# Substitutions in an antibody Fv against an EthD domain-containing protein

The target is an EthD domain-containing protein from Sandarakinorhabdus.

Target sequence: MAMAKLVVTYPADPGATFDRDYYVKVHLPLCQQHFGPAGMTGGEALFPLADDSPFLCLGILSFTDPAAIGAAMAVPGVGEVFADIANFTSVQPTATAMA

Starting Fv, numbered sequentially along each chain: VH: EVQLVQSGAEVKKPGESLKISCKGSGYNFTHQLIGWVRQMPGKGLEWMGIIIFSNLRTRYSPSFQGQVTISADKSISTAYLQWSSLKASDTAMYYCARLEFYMFSFELDIWGQGTMVTVSS VL: DIQMTQSPSTLSASVGDRVTITCRASQSISSNLAWYQQRPGKAPKLLIYKASNLHSGVPSRFSGSGSGTEFTLTISSLQPDDFATYYCQHDKNYPPNFTFGQGTKVEIK

In silico complex, binder last:
């Protein structure tokens, strides 16, 4: 069994905003709610220590295995999770599967 | 099979209120995202905004913010588009459409048949 | 806001012709573009999503290509049912805040 992570990158575009409290307290639990049945085991947020970071945030979603990431992208509520992004940020994130 | 069925054509006078509906069938709408699109006579498609059924949150296109109200009743799988005071310039065909998530993008994959709204003195 | 500009605005063609429609975004949208078909008197219908992927049930004569700011919809051999207006749509939003091109009408020559 090979554990996997989905790393969601929020770039520091000019004028970009990011609501850290919402992400941690609302969005990550929403991810767990919808992706948990597909094998998500946890989520965490990393915020830059420096003001000149290329990122506003790195969201790290942990999964039981690489296939679970694919299953999560097919759950009924996946659209709801991605639509929630505008509630905490003005940027378009990218997501990368990593081990 | 998933269908979106819209309420019938409306003929109204300026200043009147109106609420048109878009009822979904064929699947559970709990996780549905429903958007509205305007098409003025002889013109192209204009995005108006979206409602997320699970939490009833809305997001409007800047051009439509404050001009219309998008709402839903989850218990009957129905989204609504509403005007408090119609203007002649609101004369248009109004479509609802389901947003579906494909490859990290939202697409309008199922459309209602449209509701023609005519506003004239 | 991202502007989407289609060309041509109107195109006359015959059954069997190869038809190409272009869509330009005012800034890069990667591959986040969809194409819709609207036959006269009908609701729009999704043809292509993510620039090049055919939606379920769409005939293989339709194809899409492009990324960044330039995109094309191609109909390899035009059929009678293909006389319609075609719209590109930017779909690079979370949540959705879409922009449609102004449309391209494909008419019988």
């Amino acid at each position: 069994m090979a554990m996997a992570k989905l790393v969601v990158t929020y770039p520091a575009d000019p004028g970009a905003t990011f609501d850290r409290d919402y992400y941690v307290k609302v969005h990550l639990p929403l991810c767990q709610q919808h992706f948990g049945p597909a094998g998500m085991t946890g989520g965490e947020a990393l915020f830059p220590l420096a003001d000149d970071s290329p990122f506003l945030c790195l969201g790290i979603l942990s999964f039981t295995d690489p296939a679970a990431i694919g299953a999560a992208m097919a759950v009924p509520g996946v659209g709801e999770v991605f639509a929630d992004i505008a509630n905490f940020t003005s940027v378009q994130p990218t997501a990368t599967a990593m081990a | 099979e998933v269908q979106l069925v819209q309420s019938g054509a409306e003929v109204k006078k300026p200043g009147e209120s109106l609420k048109i509906s878009c009822k979904g069938s064929g699947y559970n709408f709990t996780h549905q995202l429903i958007g509205w699109v305007r098409q003025m006579p002889g013109k192209g498609l204009e995005w108006m905004g979206i409602i997320i059924f699970s939490n009833l949150r809305t997001r409007y296109s800047p051009s439509f913010q404050g001009q219309v109200t998008i709402s839903a009743d989850k218990s009957i799988s129905t989204a609504y588009l509403q005007w408090s005071s119609l203007k002649a310039s609101d004369t248009a065909m109004y479509y609802c459409a389901r947003l579906e998530f494909y490859m990290f993008s939202f697409e309008l994959d199922i459309w209602g048949q449209g509701t023609m709204v005519t506003v004239s003195s | 806001d991202i502007q989407m500009t289609q060309s041509p605005s109107t195109l006359s063609a015959s059954v069997g012709d190869r038809v190409t429609i272009t869509c330009r975004a005012s800034q890069s949208i990667s591959s986040n573009l969809a194409w819709y078909q609207q036959r006269p008197g009908k609701a729009p219908k999704l043809l292509i999503y993510k620039a090049s992927n055919l939606h379920s049930g769409v005939p293989s004569r339709f194809s899409g290509s492009g990324s960044g700011t330039e995109f094309t919809l191609t109909i390899s051999s035009l059929q009678p049912d293909d006389f319609a207006t075609y719209y590109c749509q930017h779909d690079k939003n979370y949540p959705p805040n879409f922009t449609f091109g102004q449309g391209t009408k494909v008419e019988i020559k």

All structures and binding effects described here are computed, and only experiments could confirm them.

## Step 1: heavy F106L + light Y94L

Heavy Phe106 in CDR-H3 rests on target Gly79, Phe82 and Ala83. Light Tyr94 in CDR-L3 contacts target Phe82, Ile85, Gln92 and Pro93, with a backbone hydrogen bond to Ala86. Replacing both with leucine has a negative predicted effect, and the starting design remains the running best. The variant cannot be placed reliably. Leucine may cover less surface than the rings do, but either substitution could be responsible.

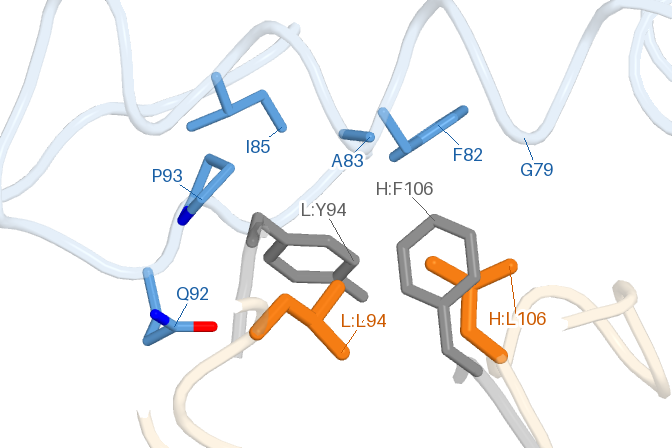
Light Y94L and heavy F106L overlaid on the earlier pose, with old side chains gray, new ones orange, and target Gly79, Phe82, Ala83, Ile85, Gln92 and Pro93 blue. Here and below, any dashes link polar atoms that lie close in one sampled model; the text goes by what most predictions agree on, which may be fewer bonds.

## Step 2: heavy N55I + light N97T

Neither heavy Asn55 in CDR-H2 nor light Asn97 in CDR-L3 touches the target consistently. With isoleucine and threonine in their places, the modelled interaction gets stronger, and both are carried forward.

Heavy Ile55 reaches target Val26, Leu30 and Asp84, while light Thr97 makes no stable contact. Heavy His31 and Leu33 gain packing, although heavy His31 and Arg57 lose hydrogen bonds and heavy Phe104 leaves target Met73. Covering the hydrophobic valine and leucine with a nonpolar side chain is the likely benefit, though N55I is not tested alone.

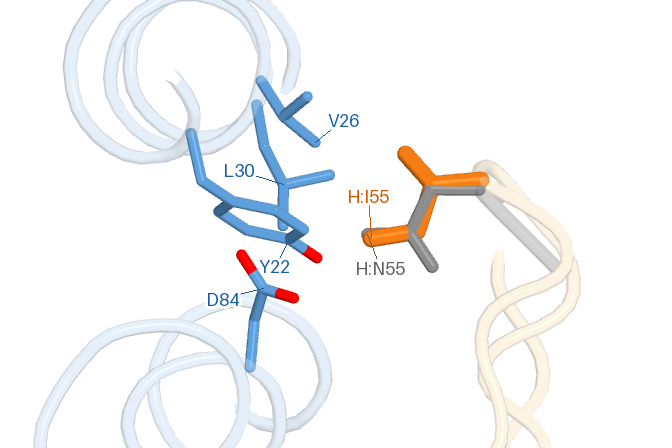
Heavy N55I with target Tyr22, Val26, Leu30 and Asp84, the old binder overlaid on the new pose.

## Step 3: heavy R57P + F101Y

Heavy Arg57 in CDR-H2 lies against target Tyr22, and heavy Phe101 in CDR-H3 against target Val78, Gly79 and Phe82. The pair is expected to reduce affinity sharply and is dropped. No dependable pose emerges. Proline could distort CDR-H2, or the tyrosine hydroxyl could fit poorly on a nonpolar patch.

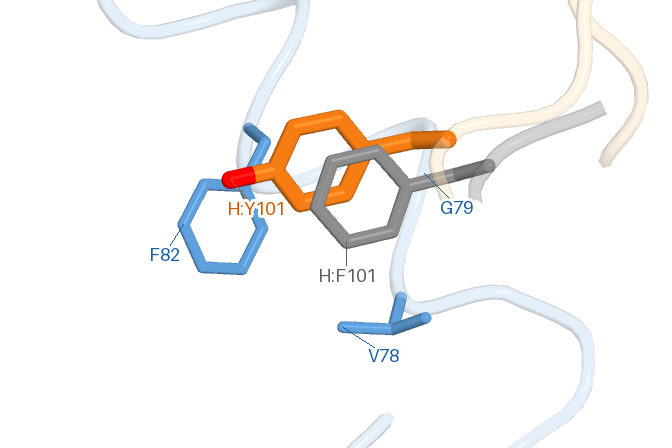
Heavy F101Y overlaid on the earlier pose, with target Val78, Gly79 and Phe82.

## Step 4: heavy F53H + light N93Q

Heavy Phe53 in CDR-H2 hydrogen-bonds through its backbone to target Glu80, while light Asn93 in CDR-L3 has no persistent contact in the running best. The predicted effect is negative, so neither substitution is kept. Heavy His53 preserves the backbone bond, and light Gln93 only grazes target Gln92. These contacts do not explain the decline.

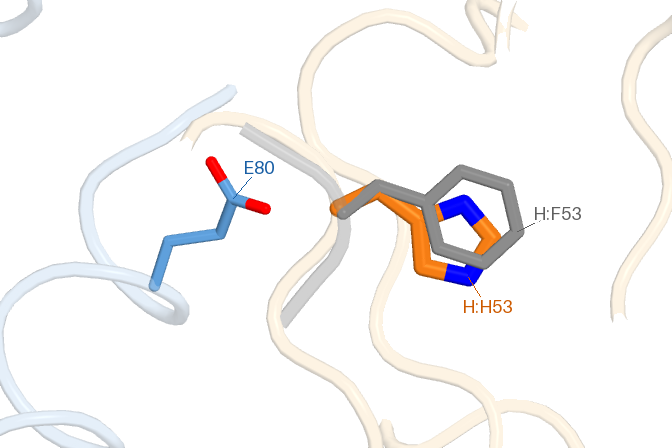
Heavy F53H with target Glu80.

## Step 5: heavy R57W + F101L

Tryptophan replaces heavy Arg57 beside target Tyr22, and leucine replaces heavy Phe101 on target Val78, Gly79 and Phe82. The modelled interaction gets weaker, and the running best stands. The Fv adopts a different pose, with heavy Trp57 on target Pro76 and heavy Leu101 on target Gly70. This suggests that at least one of the old residues helps set the orientation.

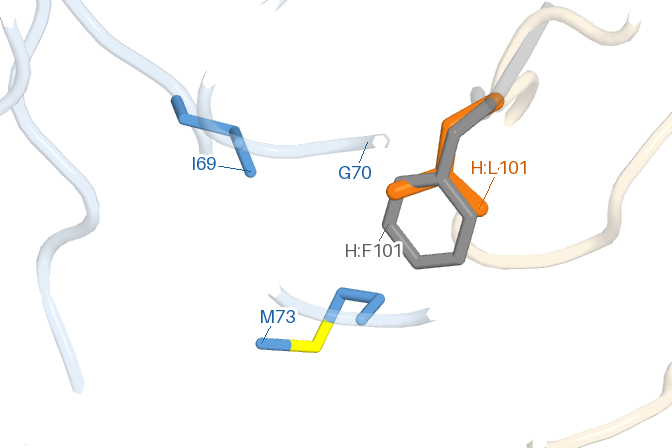
Heavy F101L with target Ile69, Gly70 and Met73, the old binder overlaid on the new pose.

## Step 6: heavy L33I + F106W

Heavy Leu33 in CDR-H1 touches target Gly79, Glu80 and Ala83, and heavy Phe106 meets the same helix at Gly79, Phe82 and Ala83. Here the predicted effect is strongly negative, and the pair is discarded. The variant's position is uncertain. Glycine and alanine allow a close approach to the helix, which may leave little room for a larger ring or different branching.

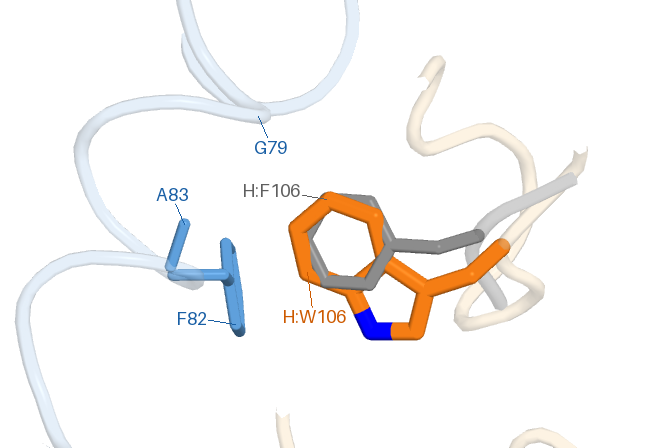
Heavy F106W overlaid on the earlier pose, with target Gly79, Phe82 and Ala83.

## Step 7: heavy Q32H + F104M

Heavy Gln32 in CDR-H1 brushes target Glu80, and heavy Phe104 in CDR-H3 leans on target Phe82. Together the substitutions are expected to enhance affinity, and both enter the running best.

Heavy His32 and Met104 keep the same partners. Elsewhere, light Tyr94 gains contact with target Val91 and a hydrogen bond to the target Thr89 backbone, while heavy His31, Leu33 and Phe106 lose target His34, Gly79 and Phe82, respectively. Flexible methionine may let the neighboring loops settle differently, but the gain cannot be assigned to either substitution.

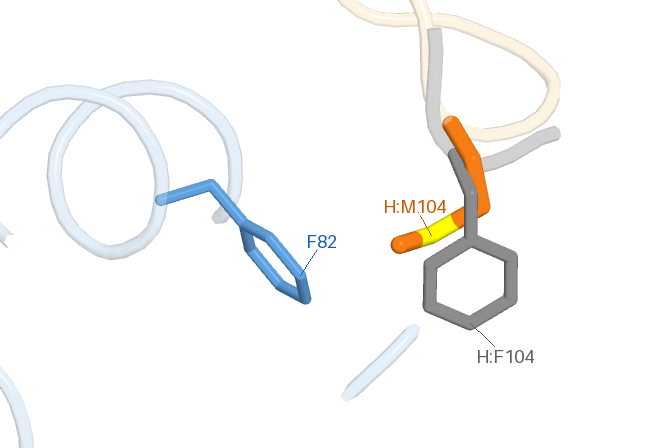
Heavy F104M with target Phe82.

## Step 8: heavy R59F + light Y94R

Heavy Arg59 in CDR-H2 contacts target Ala86. Light Tyr94 now lies along target Ile85, Ala86, Ser90, Val91 and Gln92, hydrogen-bonding to the backbone of Thr89 and Val91. The modelled interaction gets much weaker, and the variant is set aside. It has no well-defined pose. A charge may be costly where the tyrosine ring sits, and phenylalanine lacks arginine's ability to donate hydrogen bonds.

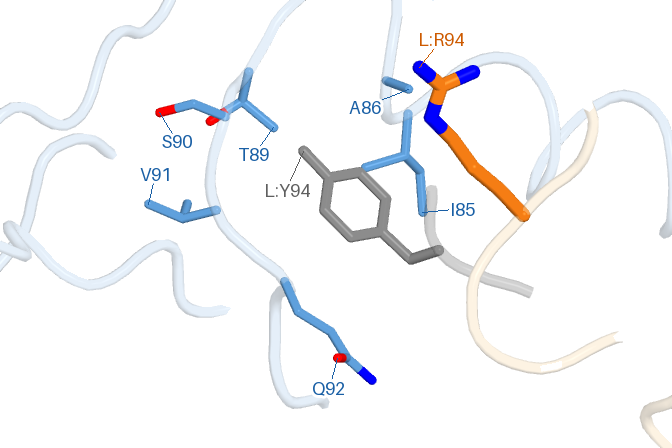
Light Y94R overlaid on the earlier pose, with target Ile85, Ala86, Thr89, Ser90, Val91 and Gln92.

## Step 9: light N93I

Light Asn93 makes only glancing contact with target Phe82 and Gln92. Isoleucine here has a positive predicted effect and is carried forward. Light Ile93 packs against target Phe82, and heavy Arg59 gains a hydrogen bond to the backbone of target Ala86. The benefit belongs to this single substitution, probably because a hydrocarbon side chain suits the aromatic ring better than a polar amide does.

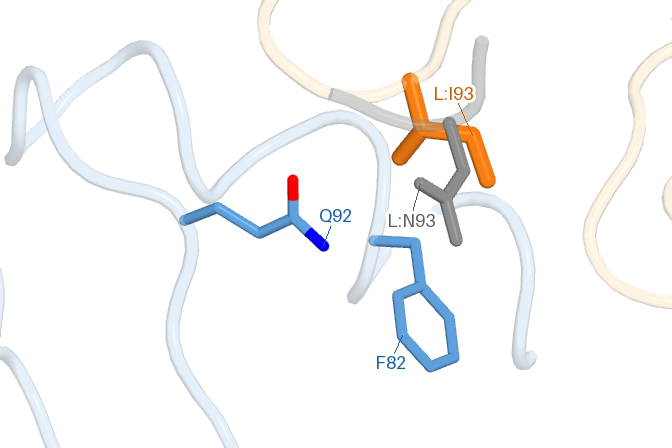
Light N93I with target Phe82 and Gln92.

## Step 10: heavy L33I + F53L

Heavy Leu33 sits on target Glu80 and Ala83, and the backbone of heavy Phe53 bonds to that same glutamate. The pair is expected to reduce affinity greatly and is not retained. The pose shifts, neither new residue holds a contact, and heavy His31, Ser54 and Ile55 lose target Pro76, Gln33 and Val26, respectively. The old side chains may help align CDR-H1 and CDR-H2 on the helix.

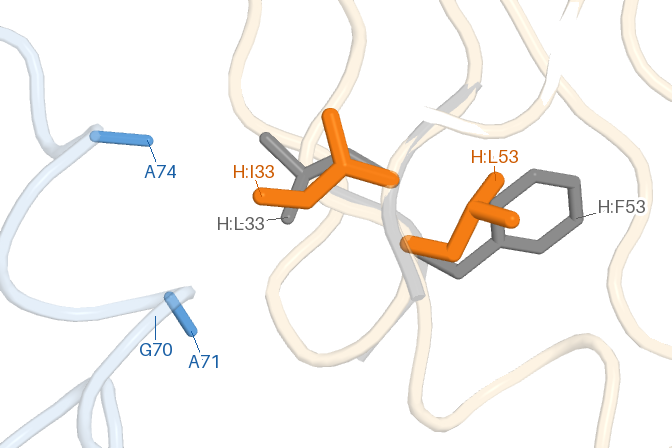
Heavy L33I + F53L with target Gly70, Ala71 and Ala74, the old binder overlaid on the new pose.

## Step 11: heavy F29A + I52T

Heavy Phe29 in CDR-H1 just reaches target Glu80, whereas heavy Ile52 in CDR-H2 spans target Glu80, Ala83 and Asp84. With the smaller residues the modelled interaction gets weaker, leaving the running best unchanged.

Heavy Ala29 stays marginal, and heavy Thr52 retains only target Glu80. Heavy Ser54 loses its bond to target Gln33, and heavy Ile55 loses target Val26 and Asp84. Threonine probably fills the space less well, though removing the phenylalanine ring could also loosen the loops.

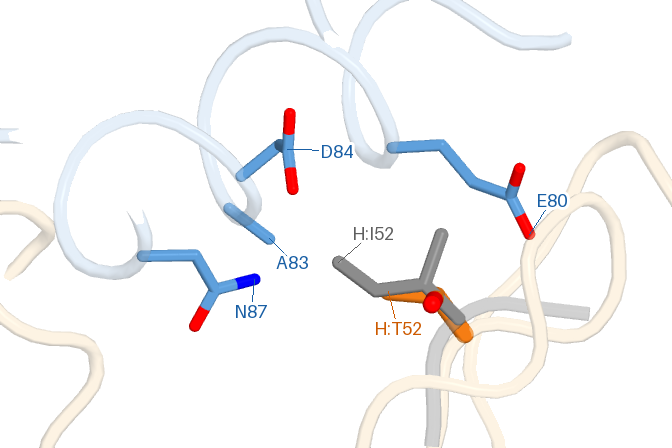
Heavy I52T with target Glu80, Ala83, Asp84 and Asn87.

## Step 12: heavy F101L

Heavy Phe101, which covers target Val78, Gly79 and Phe82, becomes leucine with no other change. The predicted effect is strongly negative, so phenylalanine stays. No reliable binding arrangement is found. Since leucine is also hydrophobic, the size and flat face of the ring appear to matter.

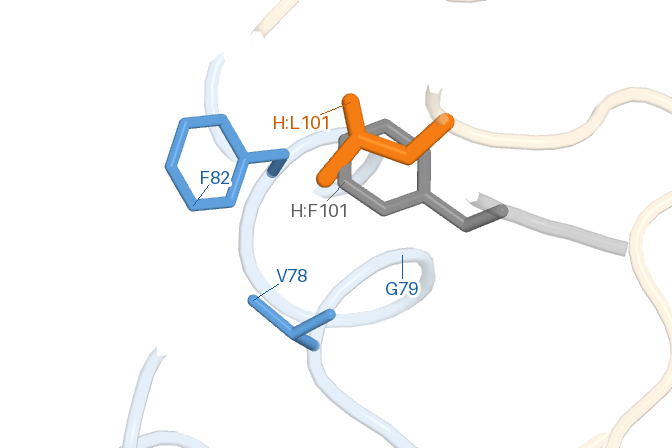
Heavy F101L with target Val78, Gly79 and Phe82.

## Step 13: heavy L33I

Heavy Leu33, in contact with target Glu80 and Ala83, is now substituted alone. Isoleucine is expected to reduce affinity and is not adopted. It touches target Gly79 and Glu80 but no longer Ala83. Light Tyr94 picks up target Ser90, while heavy Ser54 and Arg59 lose their hydrogen bonds to target Gln33 and Ala86. Branching closer to the backbone seems enough to disturb the fit.

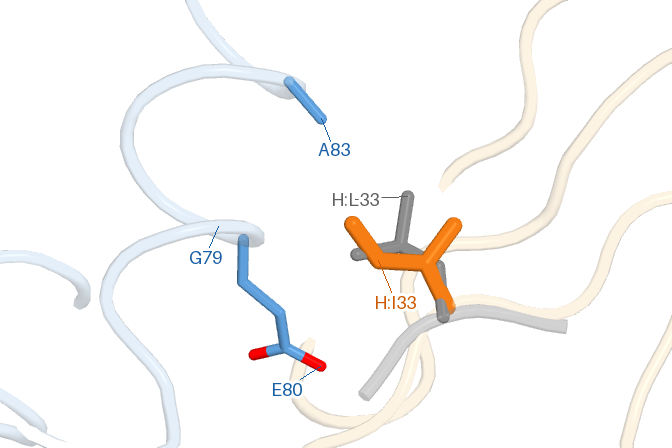
Heavy L33I with target Gly79, Glu80 and Ala83.

## Step 14: heavy F101L + light S30G

Heavy Phe101 rests on target Val78, Gly79 and Phe82, while light Ser30 in CDR-L1 has no regular target partner. The modelled interaction gets far weaker, and both substitutions are dropped. The pose is unresolved, as with heavy F101L alone, so loss of the ring is probably sufficient explanation.

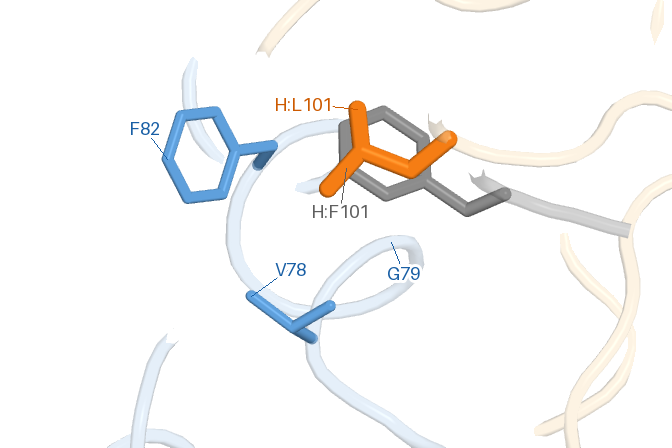
Heavy F101L beside target Val78, Gly79 and Phe82.

## Step 15: heavy L33I + E107V

Heavy Leu33 contacts target Glu80 and Ala83, and heavy Glu107 in CDR-H3 makes no lasting contact. This pair has a negative predicted effect, and the running best holds. Heavy Val107 stays uninvolved, and heavy Ile33 again trades target Ala83 for Gly79. Heavy Phe106 and light Tyr94 gain packing, but heavy Arg59 loses its bond to target Ala86. The resemblance to step 13 points to L33I as the likely cause.

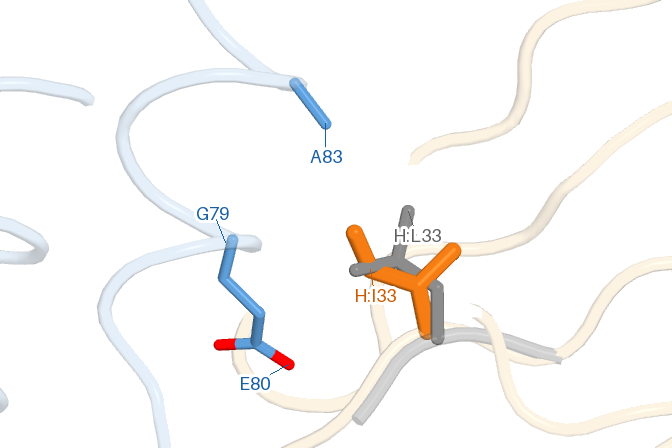
Heavy L33I beside target Gly79, Glu80 and Ala83.

## Step 16: heavy L33I + light D91S

Heavy Leu33, on target Glu80 and Ala83, changes along with light Asp91, a CDR-L3 residue without a stable target contact. The combination is expected to reduce affinity and is not kept. Light Ser91 finds no steady partner, and heavy Ile33 meets target Gly79 and Glu80. Despite added packing by heavy His31 and light Tyr94, the heavy Arg59 bond to target Ala86 is again lost. The serine apparently does not offset L33I.

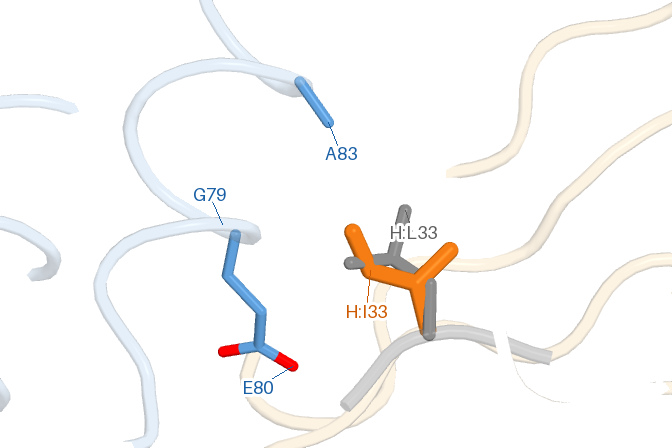
Heavy L33I shown with target Gly79, Glu80 and Ala83.

## The final design and what the target favors

The overall best is the design from step 9, carrying heavy Q32H + N55I + F104M and light N93I + N97T. Its modelled interaction is much stronger than that of the starting Fv, and its interface is predicted with confidence.

Final sequence: VH: EVQLVQSGAEVKKPGESLKISCKGSGYNFTHHLIGWVRQMPGKGLEWMGIIIFSILRTRYSPSFQGQVTISADKSISTAYLQWSSLKASDTAMYYCARLEFYMMSFELDIWGQGTMVTVSS VL: DIQMTQSPSTLSASVGDRVTITCRASQSISSNLAWYQQRPGKAPKLLIYKASNLHSGVPSRFSGSGSGTEFTLTISSLQPDDFATYYCQHDKIYPPTFTFGQGTKVEIK

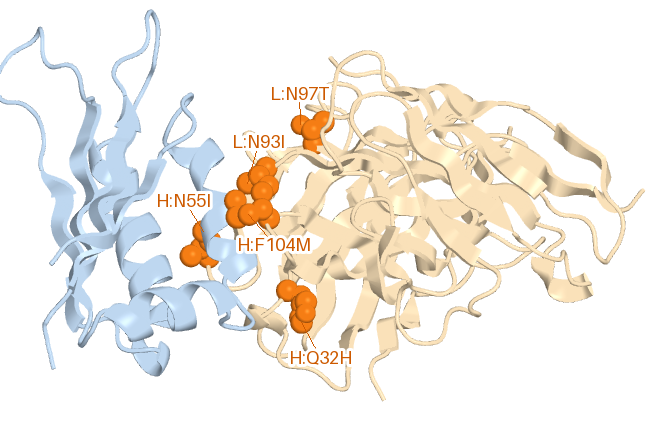
The whole final complex, with the target pale blue, the binder pale orange and side chains that differ from the start as orange spheres.

The predictions favor closely fitted nonpolar side chains along the target's helical stretch from Val78 to Asn87. Target Phe82 is best surrounded by phenylalanine at heavy 101 and isoleucine at light 93, with methionine accommodated at heavy 104. Leucine at heavy 33 and isoleucine at heavy 52 cover target Glu80 and Ala83. Paired substitutions also suggest a preference for an aliphatic residue at heavy 55, facing target Val26 and Leu30, and for retaining heavy Phe53, Arg57 and Phe106 and light Tyr94.

Hydrogen bonds complete the modelled interface, linking the heavy Phe53 backbone to target Glu80, heavy Ser54 to target Gln33 and Glu80, and heavy Arg59 to the target Ala86 backbone.

The predictions argue most directly against heavy F101L and L33I, each unfavorable alone despite looking conservative. With less certainty, they discourage a smaller polar residue at heavy 52, proline or tryptophan at heavy 57, phenylalanine at heavy 59, leucine or tryptophan at heavy 106, and leucine or arginine at light 94. They favor adding hydrophobic contact where polar residues do little, while preserving the shapes already fitted to the helix.